Designing an antibody Fv against Rhizobium RepC

This site on RepC, a plasmid replication protein from Rhizobium, poses a mixed chemical problem. Its helices expose valine, methionine and leucine side chains among polar groups and backbone atoms, beside a loop of glycine and proline that offers little to grip. A binder has to cover the nonpolar surface without burying polar groups unpaired.

Target sequence: MSPGVKPSKPDKPKVEPLKAFSIGVMLKACQQLADYGPGGAVGSWRDLMSAAVVVRSMLGISPSAYQDACEVMGPENAAVAVGCILERANLINSPGVYLRDLTRRAERDQFSLGPVIMALLRNNGGRLLQVV

Starting Fv, heavy and light chains: VH: EVQLQESGPSLVKPSQTLSLTCSVTGDSVTSSTRSWIRKFPGNKLEYMGYILRQGSTYYHPSLKSRISITRDTSKNQYYLQLNSVTTEDTATYYCARGPYDYWGQGTSVTVSS VL: DIVLTQSPATLSVTPGDSVSLSCRASQSGDILIHWYQQKSHESPRLLIKYNSYLQSGIPSRFSGSGSGTDFTLSINSVETEDFGMYFCQQLYIYPTTFGGGTKLEIK

Folding the sequences together gives this model.
Amino acid sequence: MSPGVKPSKPDKPKVEPLKAFSIGVMLKACQQLADYGPGGAVGSWRDLMSAAVVVRSMLGISPSAYQDACEVMGPENAAVAVGCILERANLINSPGVYLRDLTRRAERDQFSLGPVIMALLRNNGGRLLQVV
Amino acid sequence: EVQLQESGPSLVKPSQTLSLTCSVTGDSVTSSTRSWIRKFPGNKLEYMGYILRQGSTYYHPSLKSRISITRDTSKNQYYLQLNSVTTEDTATYYCARGPYDYWGQGTSVTVSS
Amino acid sequence: DIVLTQSPATLSVTPGDSVSLSCRASQSGDILIHWYQQKSHESPRLLIKYNSYLQSGIPSRFSGSGSGTDFTLSINSVETEDFGMYFCQQLYIYPTTFGGGTKLEIK
């Protein structure tokens, strides 16, 4: 998973498999990404990755920070990470620094996206249920 | 269906604050990113800044010291405030939804004595 | 900042001609370009997003292509309503920037 200068394989690098979550689940967690999809919607992983490039730019995340994230955690995970940062933008002072920190933790097998996605799903579900 | 309409003064004196309003209909002001863009004489466009759905703001670096974008959800409006204007701020100002999709009609602002 | 250079500055054509408008970026990368049309006394209208995605409601005679640093808006068989200004916009590096525009005018 890491670039060629990364460690040998005594242990498997931990990259959260996005294939365990459908695109629909990802969009429920990262609702704002749909605003940036081709055609005004996100209907595929390719659309999601395209939306993430625009969102990364709007958040001021440099191309090199995003490229590093893609190389460490894979392009699908990096795109979802950007979507998660967008959802938490009011809590994150420097999105680029934050993504680099996530990338470092992922590189050291100390980060996975699953818990972040589940937390966002709970918050978004709670907001919907607050109508009660 | 979605409509954005700019309003505000057409003439502002140098050193004053330019204040513009974007009135949004057919959509909630908080349902998407809301932007301000300006077009200078000579057709140069500048993306001034935007406010995200949850209220975070991002500004063009050249304007960051004197620009403010805010909104009022009860009026379904968002606002541009540009302090300390000079004649170089003379432009047509547009509000827009998202990074690119719906633009208002624009309002012409002249900065002169 | 990414500088977008549009050429030509002005393009004079007869209705029915097919044309290509150029947008060149000052830096390479996975650059995403949006294209806008602005007619006299109107607001900009989104034509193409993400280099090649035709916006809903835009005639199919418009198309976008390109990669790297070179991007093109093509109009197959220009119609009289197509005359006006065309702008490209990059959404790759903050802050988002626009090209200087190409004026499409009747010969």
């Amino acid at each position: 998973m890491s670039p060629g200068v990364k460690p040998s394989k005594p242990d498997k690098p931990k990259v959260e498999p996005l294939k365990a979550f459908s695109i629909g689940v990802m969009l429920k967690a990262c609702q704002q990404l749909a605003d940036y999809g081709p055609g005004g919607a996100v209907g595929s992983w390719r659309d999601l990755m395209s939306a993430a490039v625009v969102v990364r730019s709007m958040l001021g995340i440099s191309p090199s920070a995003y490229q590093d994230a893609c190389e460490v955690m894979g392009p699908e995970n990096a795109a979802v990470a950007v979507g998660c940062i967008l959802e938490r933008a009011n809590l994150i002072n420097s999105p680029g620094v934050y993504l680099r920190d996530l990338t470092r933790r992922a590189e050291r097998d100390q980060f996975s996206l699953g818990p972040v996605i589940m937390a966002l799903l709970r918050n978004n579900g709670g907001r919907l249920l607050q109508v009660v | 269906e979605v409509q954005l309409q700019e309003s505000g003064p057409s003439l502002v004196k140098p050193s004053q604050t330019l204040s513009l309003t974007c009135s949004v209909t057919g959509d909630s002001v908080t349902s998407s990113t809301r932007s301000w863009i300006r077009k200078f004489p000579g057709n140069k466009l500048e993306y001034m800044g935007y406010i995200l759905r949850q209220g975070s703001t991002y500004y063009h670096p050249s304007l960051k010291s004197r620009i403010s974008i805010t909104r009022d959800t009860s009026k379904n409006q968002y606002y541009l405030q540009l302090n300390s204007v000079t004649t170089e701020d003379t432009a047509t100002y547009y509000c827009a939804r998202g990074p690119y999709d719906y633009w208002g009609q624009g309002t012409s602002v002249t900065v002169s004595s | 900042d990414i500088v977008l250079t549009q050429s030509p500055a002005t393009l004079s054509v007869t209705p029915g001609d097919s044309v290509s408008l150029s947008c060149r970026a000052s830096q390479s990368g996975d650059i995403l370009i949006h294209w806008y049309q602005q007619k006299s006394h109107e607001s900009p209208r989104l034509l193409i997003k993400y280099n090649s995605y035709l916006q809903s409601g835009i005639p199919s005679r418009f198309s976008g292509s390109g990669s790297g640093t070179d991007f093109t808006l093509s109009i197959n068989s220009v119609e009289t309503e197509d005359f006006g200004m065309y702008f490209c916009q990059q959404l790759y590096i903050y802050p988002t920037t626009f090209g200087g525009g190409t004026k499409l005018e009747i010969k």

Numbering runs sequentially along each chain, not by an antibody scheme. Residues marked heavy or light are the binder's, and all others are the target's. Every structure and outcome here is a computational prediction, judged at the interface and not measured.

In the starting design, the first lead, the heavy chain faces Gln32, Asp35, Tyr36, Met58, Leu59 and the stretch from Leu86 to Asn90. The light chain covers Pro38, Ser50, Val53, Val54, Arg56, Gly60 and Pro63.

The first variant carries heavy L52T, heavy R53S and light Y92R, and the predicted outcome is a steep decline in binding. No reliable complex emerges. In the lead, heavy Leu52 only grazes the target, heavy Arg53 lies against Gln32 and forms a salt bridge with Asp35, and light Tyr92 rests on Pro63 while its backbone hydrogen bonds to Arg56. Losing the salt bridge or placing an arginine near Arg56 could each be costly, but the effects cannot be separated.

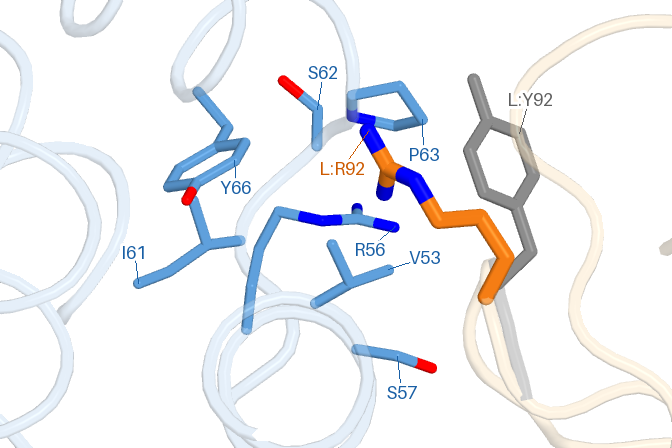
Light Y92R near target Arg56 and Pro63, overlaid on the earlier design's pose, with the old side chain gray, the new one orange and target residues blue. Throughout, dashed lines are the polar contacts of just the one model drawn; some don't hold up in repeat predictions, and the text doesn't count them.

Heavy Y100H has essentially no predicted effect. The tyrosine only brushes Asp35, Tyr36 and Gly37, and the histidine makes no lasting contact, so there seems little to lose. Light Gln55 gains a hydrogen bond to the Pro38 backbone without evident benefit, and the lead stays.

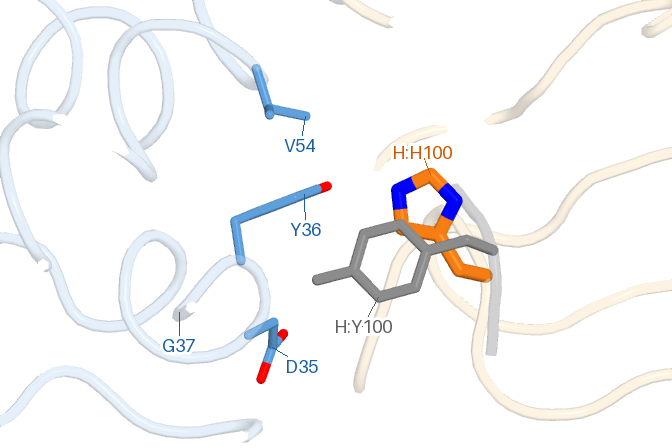
Heavy Y100H beside target Asp35, Tyr36 and Gly37.

The variant with heavy Y50L and Y58F is predicted to bind less strongly than the current lead. Heavy Tyr50 both packs against Met58 and hydrogen bonds to its backbone, whereas leucine keeps only the packing. Heavy Phe58 holds the old contact with Leu59 and adds Pro95, and heavy Leu52 reaches Met58. The added nonpolar contact apparently cannot replace what the tyrosine supplies.

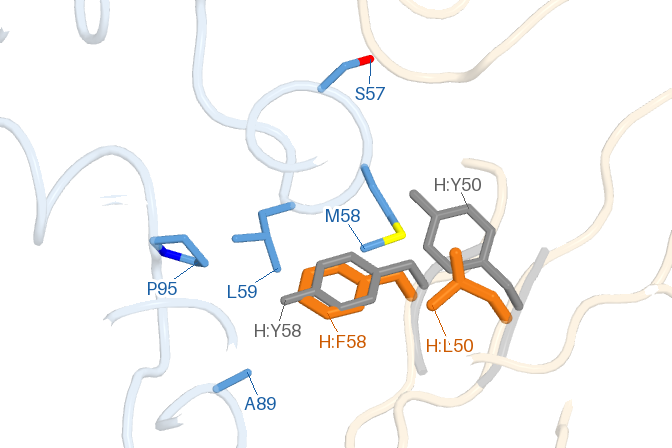
Heavy Y50L and Y58F with target Met58, Leu59 and Pro95.

With heavy S31Y, heavy R53K and light Y94W, the computed outcome is a decline. Heavy position 31 scarcely reaches Asp35 with either side chain. Heavy Lys53 still lies against Gln32 but loses the salt bridge, and light Trp94 gives up Gly60. The backbones of light residues 92 to 94 now hydrogen bond to Ser57, and heavy Leu52 meets Leu86. The lost charge pair is a plausible cause, though it is not isolated.

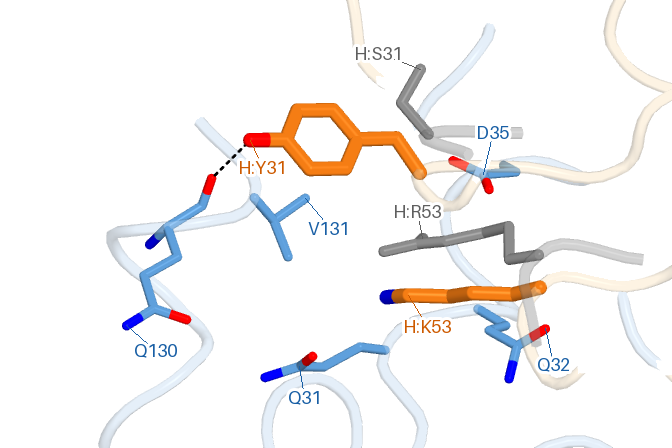
Heavy R53K and S31Y near target Gln32 and Asp35.

Heavy G50 in place of tyrosine, the single mutation Y50G, is strongly unfavorable in the prediction, and the variant finds no dependable binding position. Glycine removes both the ring against Met58 and the hydroxyl that reaches its backbone, which suggests that heavy Tyr50 anchors the interface.

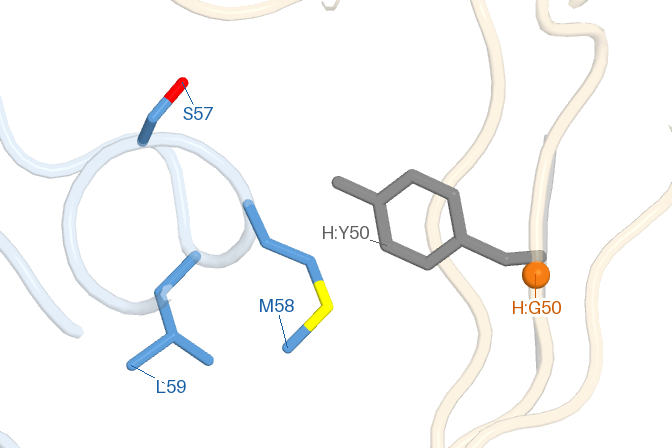
Heavy Y50G beside target Ser57, Met58 and Leu59.

The variant with heavy S56R and light Y92M is expected to bind far less strongly than the current lead. Again the complex cannot be placed with confidence. Heavy Ser56 sits against Ala89 and hydrogen bonds to the Asn90 backbone, where arginine may be too long, while methionine removes the light chain ring over Pro63. Either could be responsible.

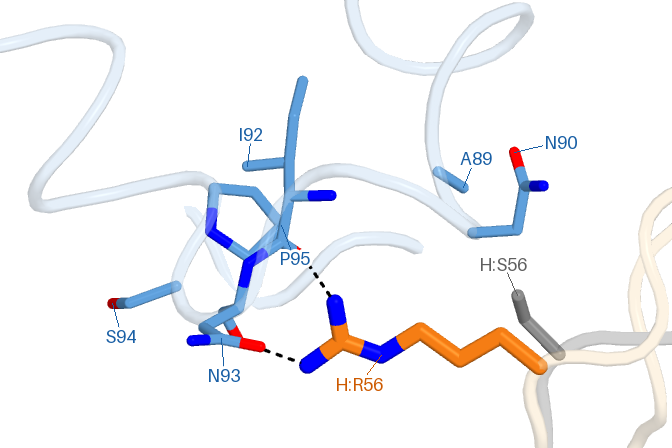
Heavy S56R near target Ala89 and Asn90.

Heavy S56G with light L91Q brings about no change in predicted binding. Glycine gives up the serine's contacts and only skims Asn90. Glutamine trades the leucine's packing on Val54 for glancing contact with Val53, Val54, Ser57 and Met58. Neither original side chain appears essential, but the lead is kept.

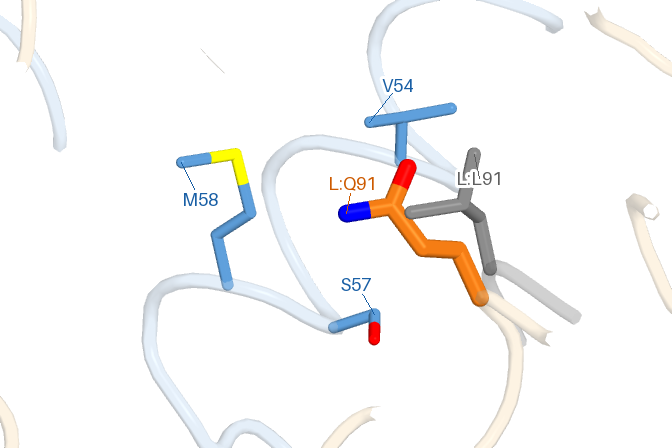
Light L91Q with target Val54, Ser57 and Met58.

The combination of heavy Y50K, light L32H and light K49R is computed to be very unfavorable. Heavy Lys50 retains both kinds of contact with Met58, and light His32 touches Val53 as leucine does. Light Arg49 stays on Pro38 and adds hydrogen bonds to the Asp35 and Gly37 backbones. However, heavy Thr33 loses its hydrogen bond to Tyr36, and heavy Pro99 its packing there. That loss, or a charge buried beside Met58, may outweigh the new bonds.

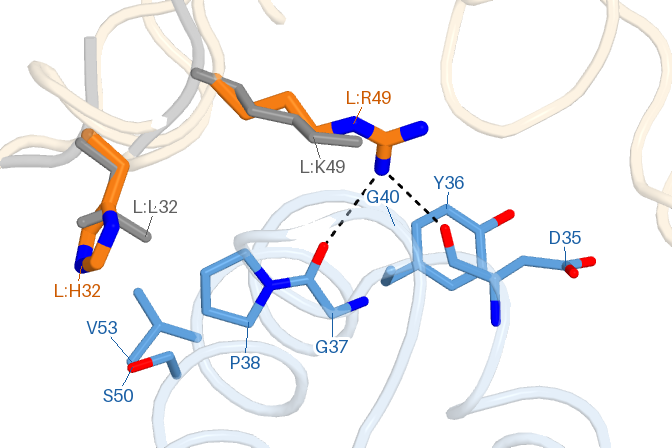
Light K49R and L32H near target Asp35, Gly37, Pro38 and Val53.

The variant with heavy S56N and light L32Y is predicted to bind more strongly, and becomes the current lead. Light Tyr32 keeps the leucine's contact with Val53 and extends to Ser50, packing against it and forming a hydrogen bond. A ring with a hydroxyl plausibly suits this half-polar patch. Heavy Asn56 stays on Ala89 but drops the bond to Asn90, while light Tyr92 gains packing on Arg56.

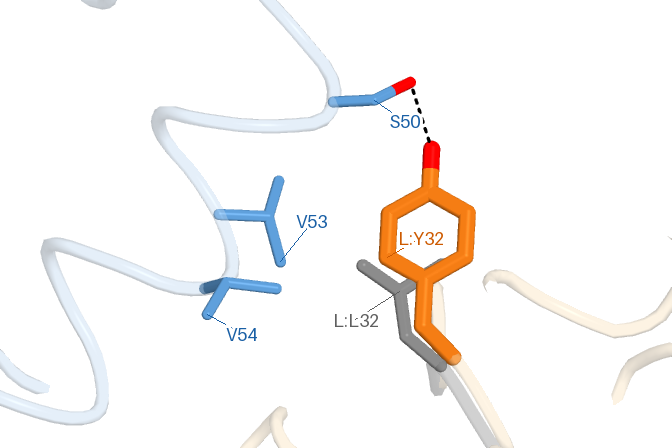
Light L32Y with target Ser50, Val53 and Val54.

Light Y32L reverses one of those mutations, and the modelled outcome is a decline. Leucine keeps Val53 but does not reach Ser50, and light Tyr50 also loses its contact with that serine. Because heavy Asn56 is still present, this shows that light Tyr32 contributes, probably by covering Ser50.

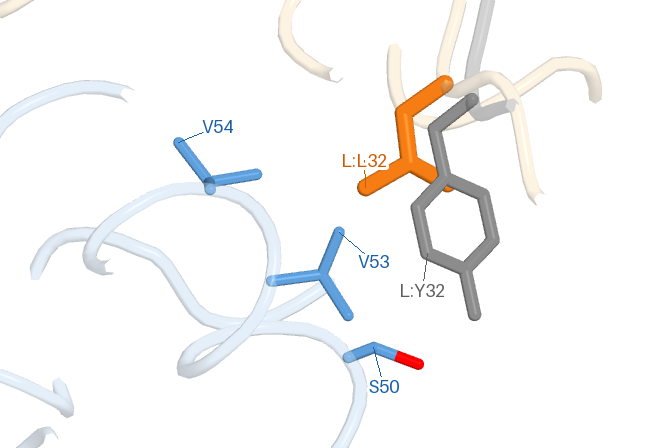
Light Y32L with target Ser50, Val53 and Val54.

Light Y32L together with light Y94H is also predicted to be unfavorable. The same contacts with Ser50 disappear, and heavy Pro99 leaves Met58. Light His94 remains on Gly60 and adds a backbone hydrogen bond to Ser57, which does not make up the loss. The lead keeps both tyrosines.

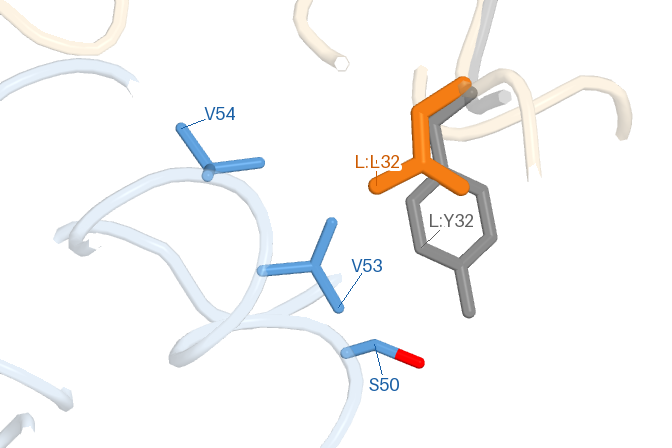
Light Y32L beside target Ser50 and Val53.

The light Y92W variant is expected to bind about as strongly as the current lead. Tryptophan preserves the backbone hydrogen bond to Arg56 and the packing on Arg56 and Pro63, and it also reaches Val53. Either ring seems adequate, and tyrosine stays.

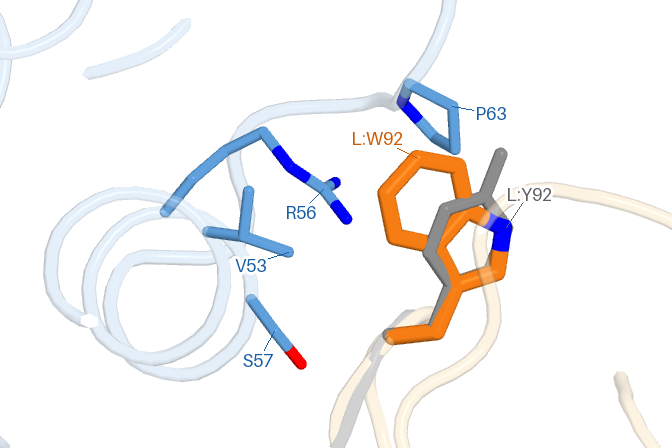
Light Y92W among target Val53, Arg56 and Pro63.

Heavy R53W with light K49Y gives a large predicted decline. Heavy Trp53 still lies against Gln32, but a neutral hydrogen bond replaces the salt bridge to Asp35. Light Lys49 only skirts the loop in this lead, whereas tyrosine presses on Pro38 and Gly39 and hydrogen bonds to the Gly39 backbone. Lost charge or crowding may matter, but the contacts do not account for so large a drop.

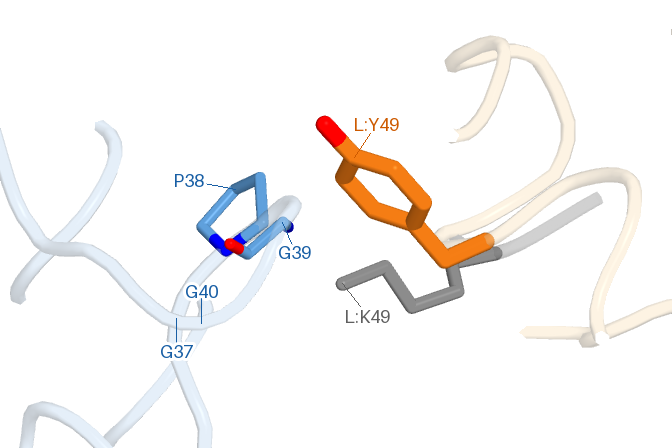
Light K49Y against the target loop from Gly37 to Gly40.

Heavy Y58F on its own has no appreciable computed effect and is not adopted. Both rings rest on Leu59, so the hydroxyl looks dispensable. This points to Y50L as the likelier cause of the decline when the two were paired on the earlier lead.

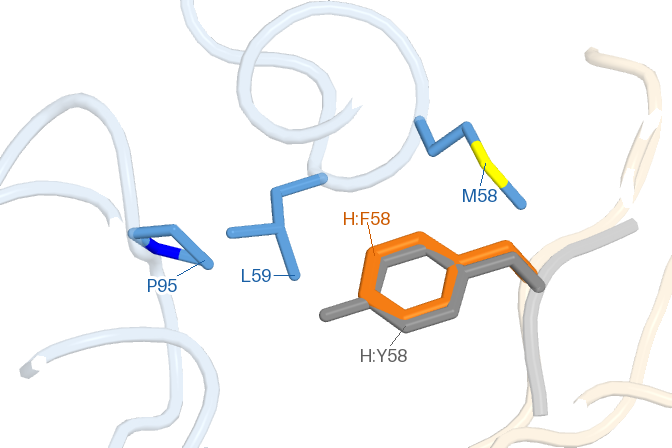
Heavy Y58F near target Met58, Leu59 and Pro95.

The heavy G98V variant is predicted to bind more strongly and takes over as the current lead. Glycine has no steady contact, and valine only lightly touches Tyr36 and Met58. Meanwhile heavy Pro99 loses Met58 and light Tyr50 loses Ser50. These contacts do not explain the gain, though valine may fill a small gap or stiffen CDR-H3.

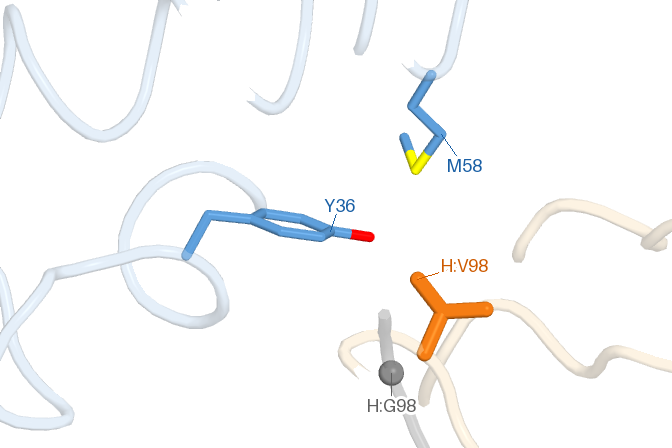
Heavy G98V beside target Tyr36 and Met58.

With light Y53D, the predicted outcome is a decline. The tyrosine lies against Pro38, while aspartate hardly reaches it, and a new contact between heavy Leu52 and Met58 does not compensate. Proline pairs well with aromatic faces, so a short charged side chain is probably a poor substitute.

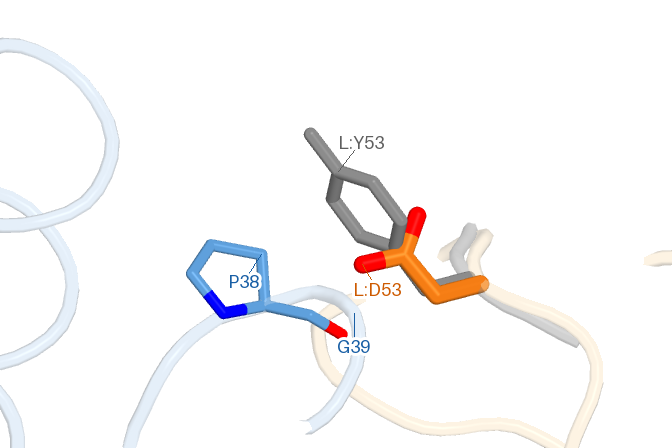
Light Y53D near target Pro38 and Gly39.

The combination of light Y32V, K49M and Y50W is favorable in the prediction and becomes the current lead. Light Val32 gives up Ser50 and only brushes Val53 and Val54. Light Met49 packs against Pro38, which the lysine merely skirts. Light Trp50 loses the tyrosine's hydrogen bond to the Tyr36 backbone and its packing on Gly37 and Val54, but spans Pro38 and Ser50. Heavy Thr33 also gains Met58. The smaller valine may make room for tryptophan to take over at Ser50, although no single mutation can be credited.

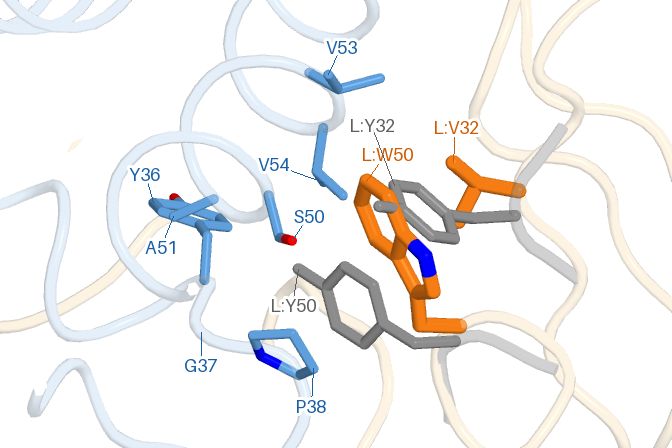
Light Y50W and Y32V among target Tyr36, Pro38, Ser50, Val53 and Val54.

This variant is the best overall, with a confidently modelled interface and far stronger predicted binding than the start. It carries heavy S56N and G98V, and light L32V, K49M and Y50W.

Final Fv: VH: EVQLQESGPSLVKPSQTLSLTCSVTGDSVTSSTRSWIRKFPGNKLEYMGYILRQGNTYYHPSLKSRISITRDTSKNQYYLQLNSVTTEDTATYYCARVPYDYWGQGTSVTVSS VL: DIVLTQSPATLSVTPGDSVSLSCRASQSGDIVIHWYQQKSHESPRLLIMWNSYLQSGIPSRFSGSGSGTDFTLSINSVETEDFGMYFCQQLYIYPTTFGGGTKLEIK

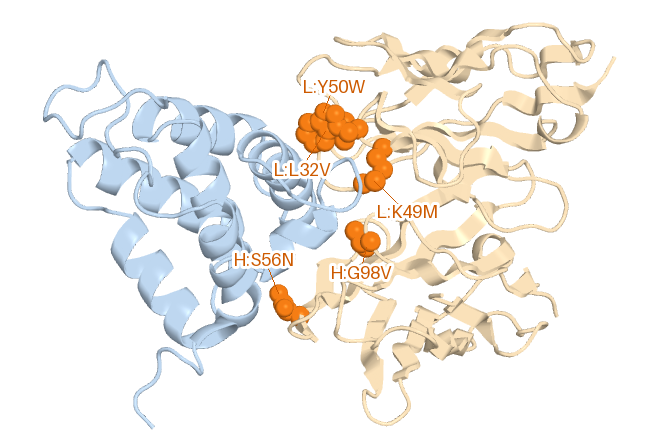
The whole final complex, with the target pale blue, the binder pale orange and side chains that differ from the start as orange spheres.

Against this target, the predictions favor tyrosine at heavy 50, packing on Met58 and bonding to its backbone, with heavy Thr33 and Pro99 engaging Tyr36 and valine at heavy 98 close by. They favor an aromatic residue on Pro38 at light 53, and a ring covering Ser50, either light Tyr32 or light Trp50 accompanied by Val32 and Met49. Tyrosine or phenylalanine serves at heavy 58 against Leu59, and tyrosine or tryptophan at light 92 against Pro63. Heavy Gln54 supplies hydrogen bonds to Gln32 and the backbone around Leu86. Heavy Arg53 is the cautious choice, since every variant replacing it fares worse, though it is never changed alone and its salt bridge is absent from the final model. Heavy 56 accepts small residues, and heavy 100 and light 91 show some tolerance.

The predictions argue against shrinking heavy Tyr50, putting aspartate at light 53, or leaving Ser50 uncovered. Lysine at heavy 50 and arginine at heavy 56 or light 92 are suspect, although each appears only alongside other mutations. Extra hydrogen bonds to the target do not by themselves bring better predicted binding.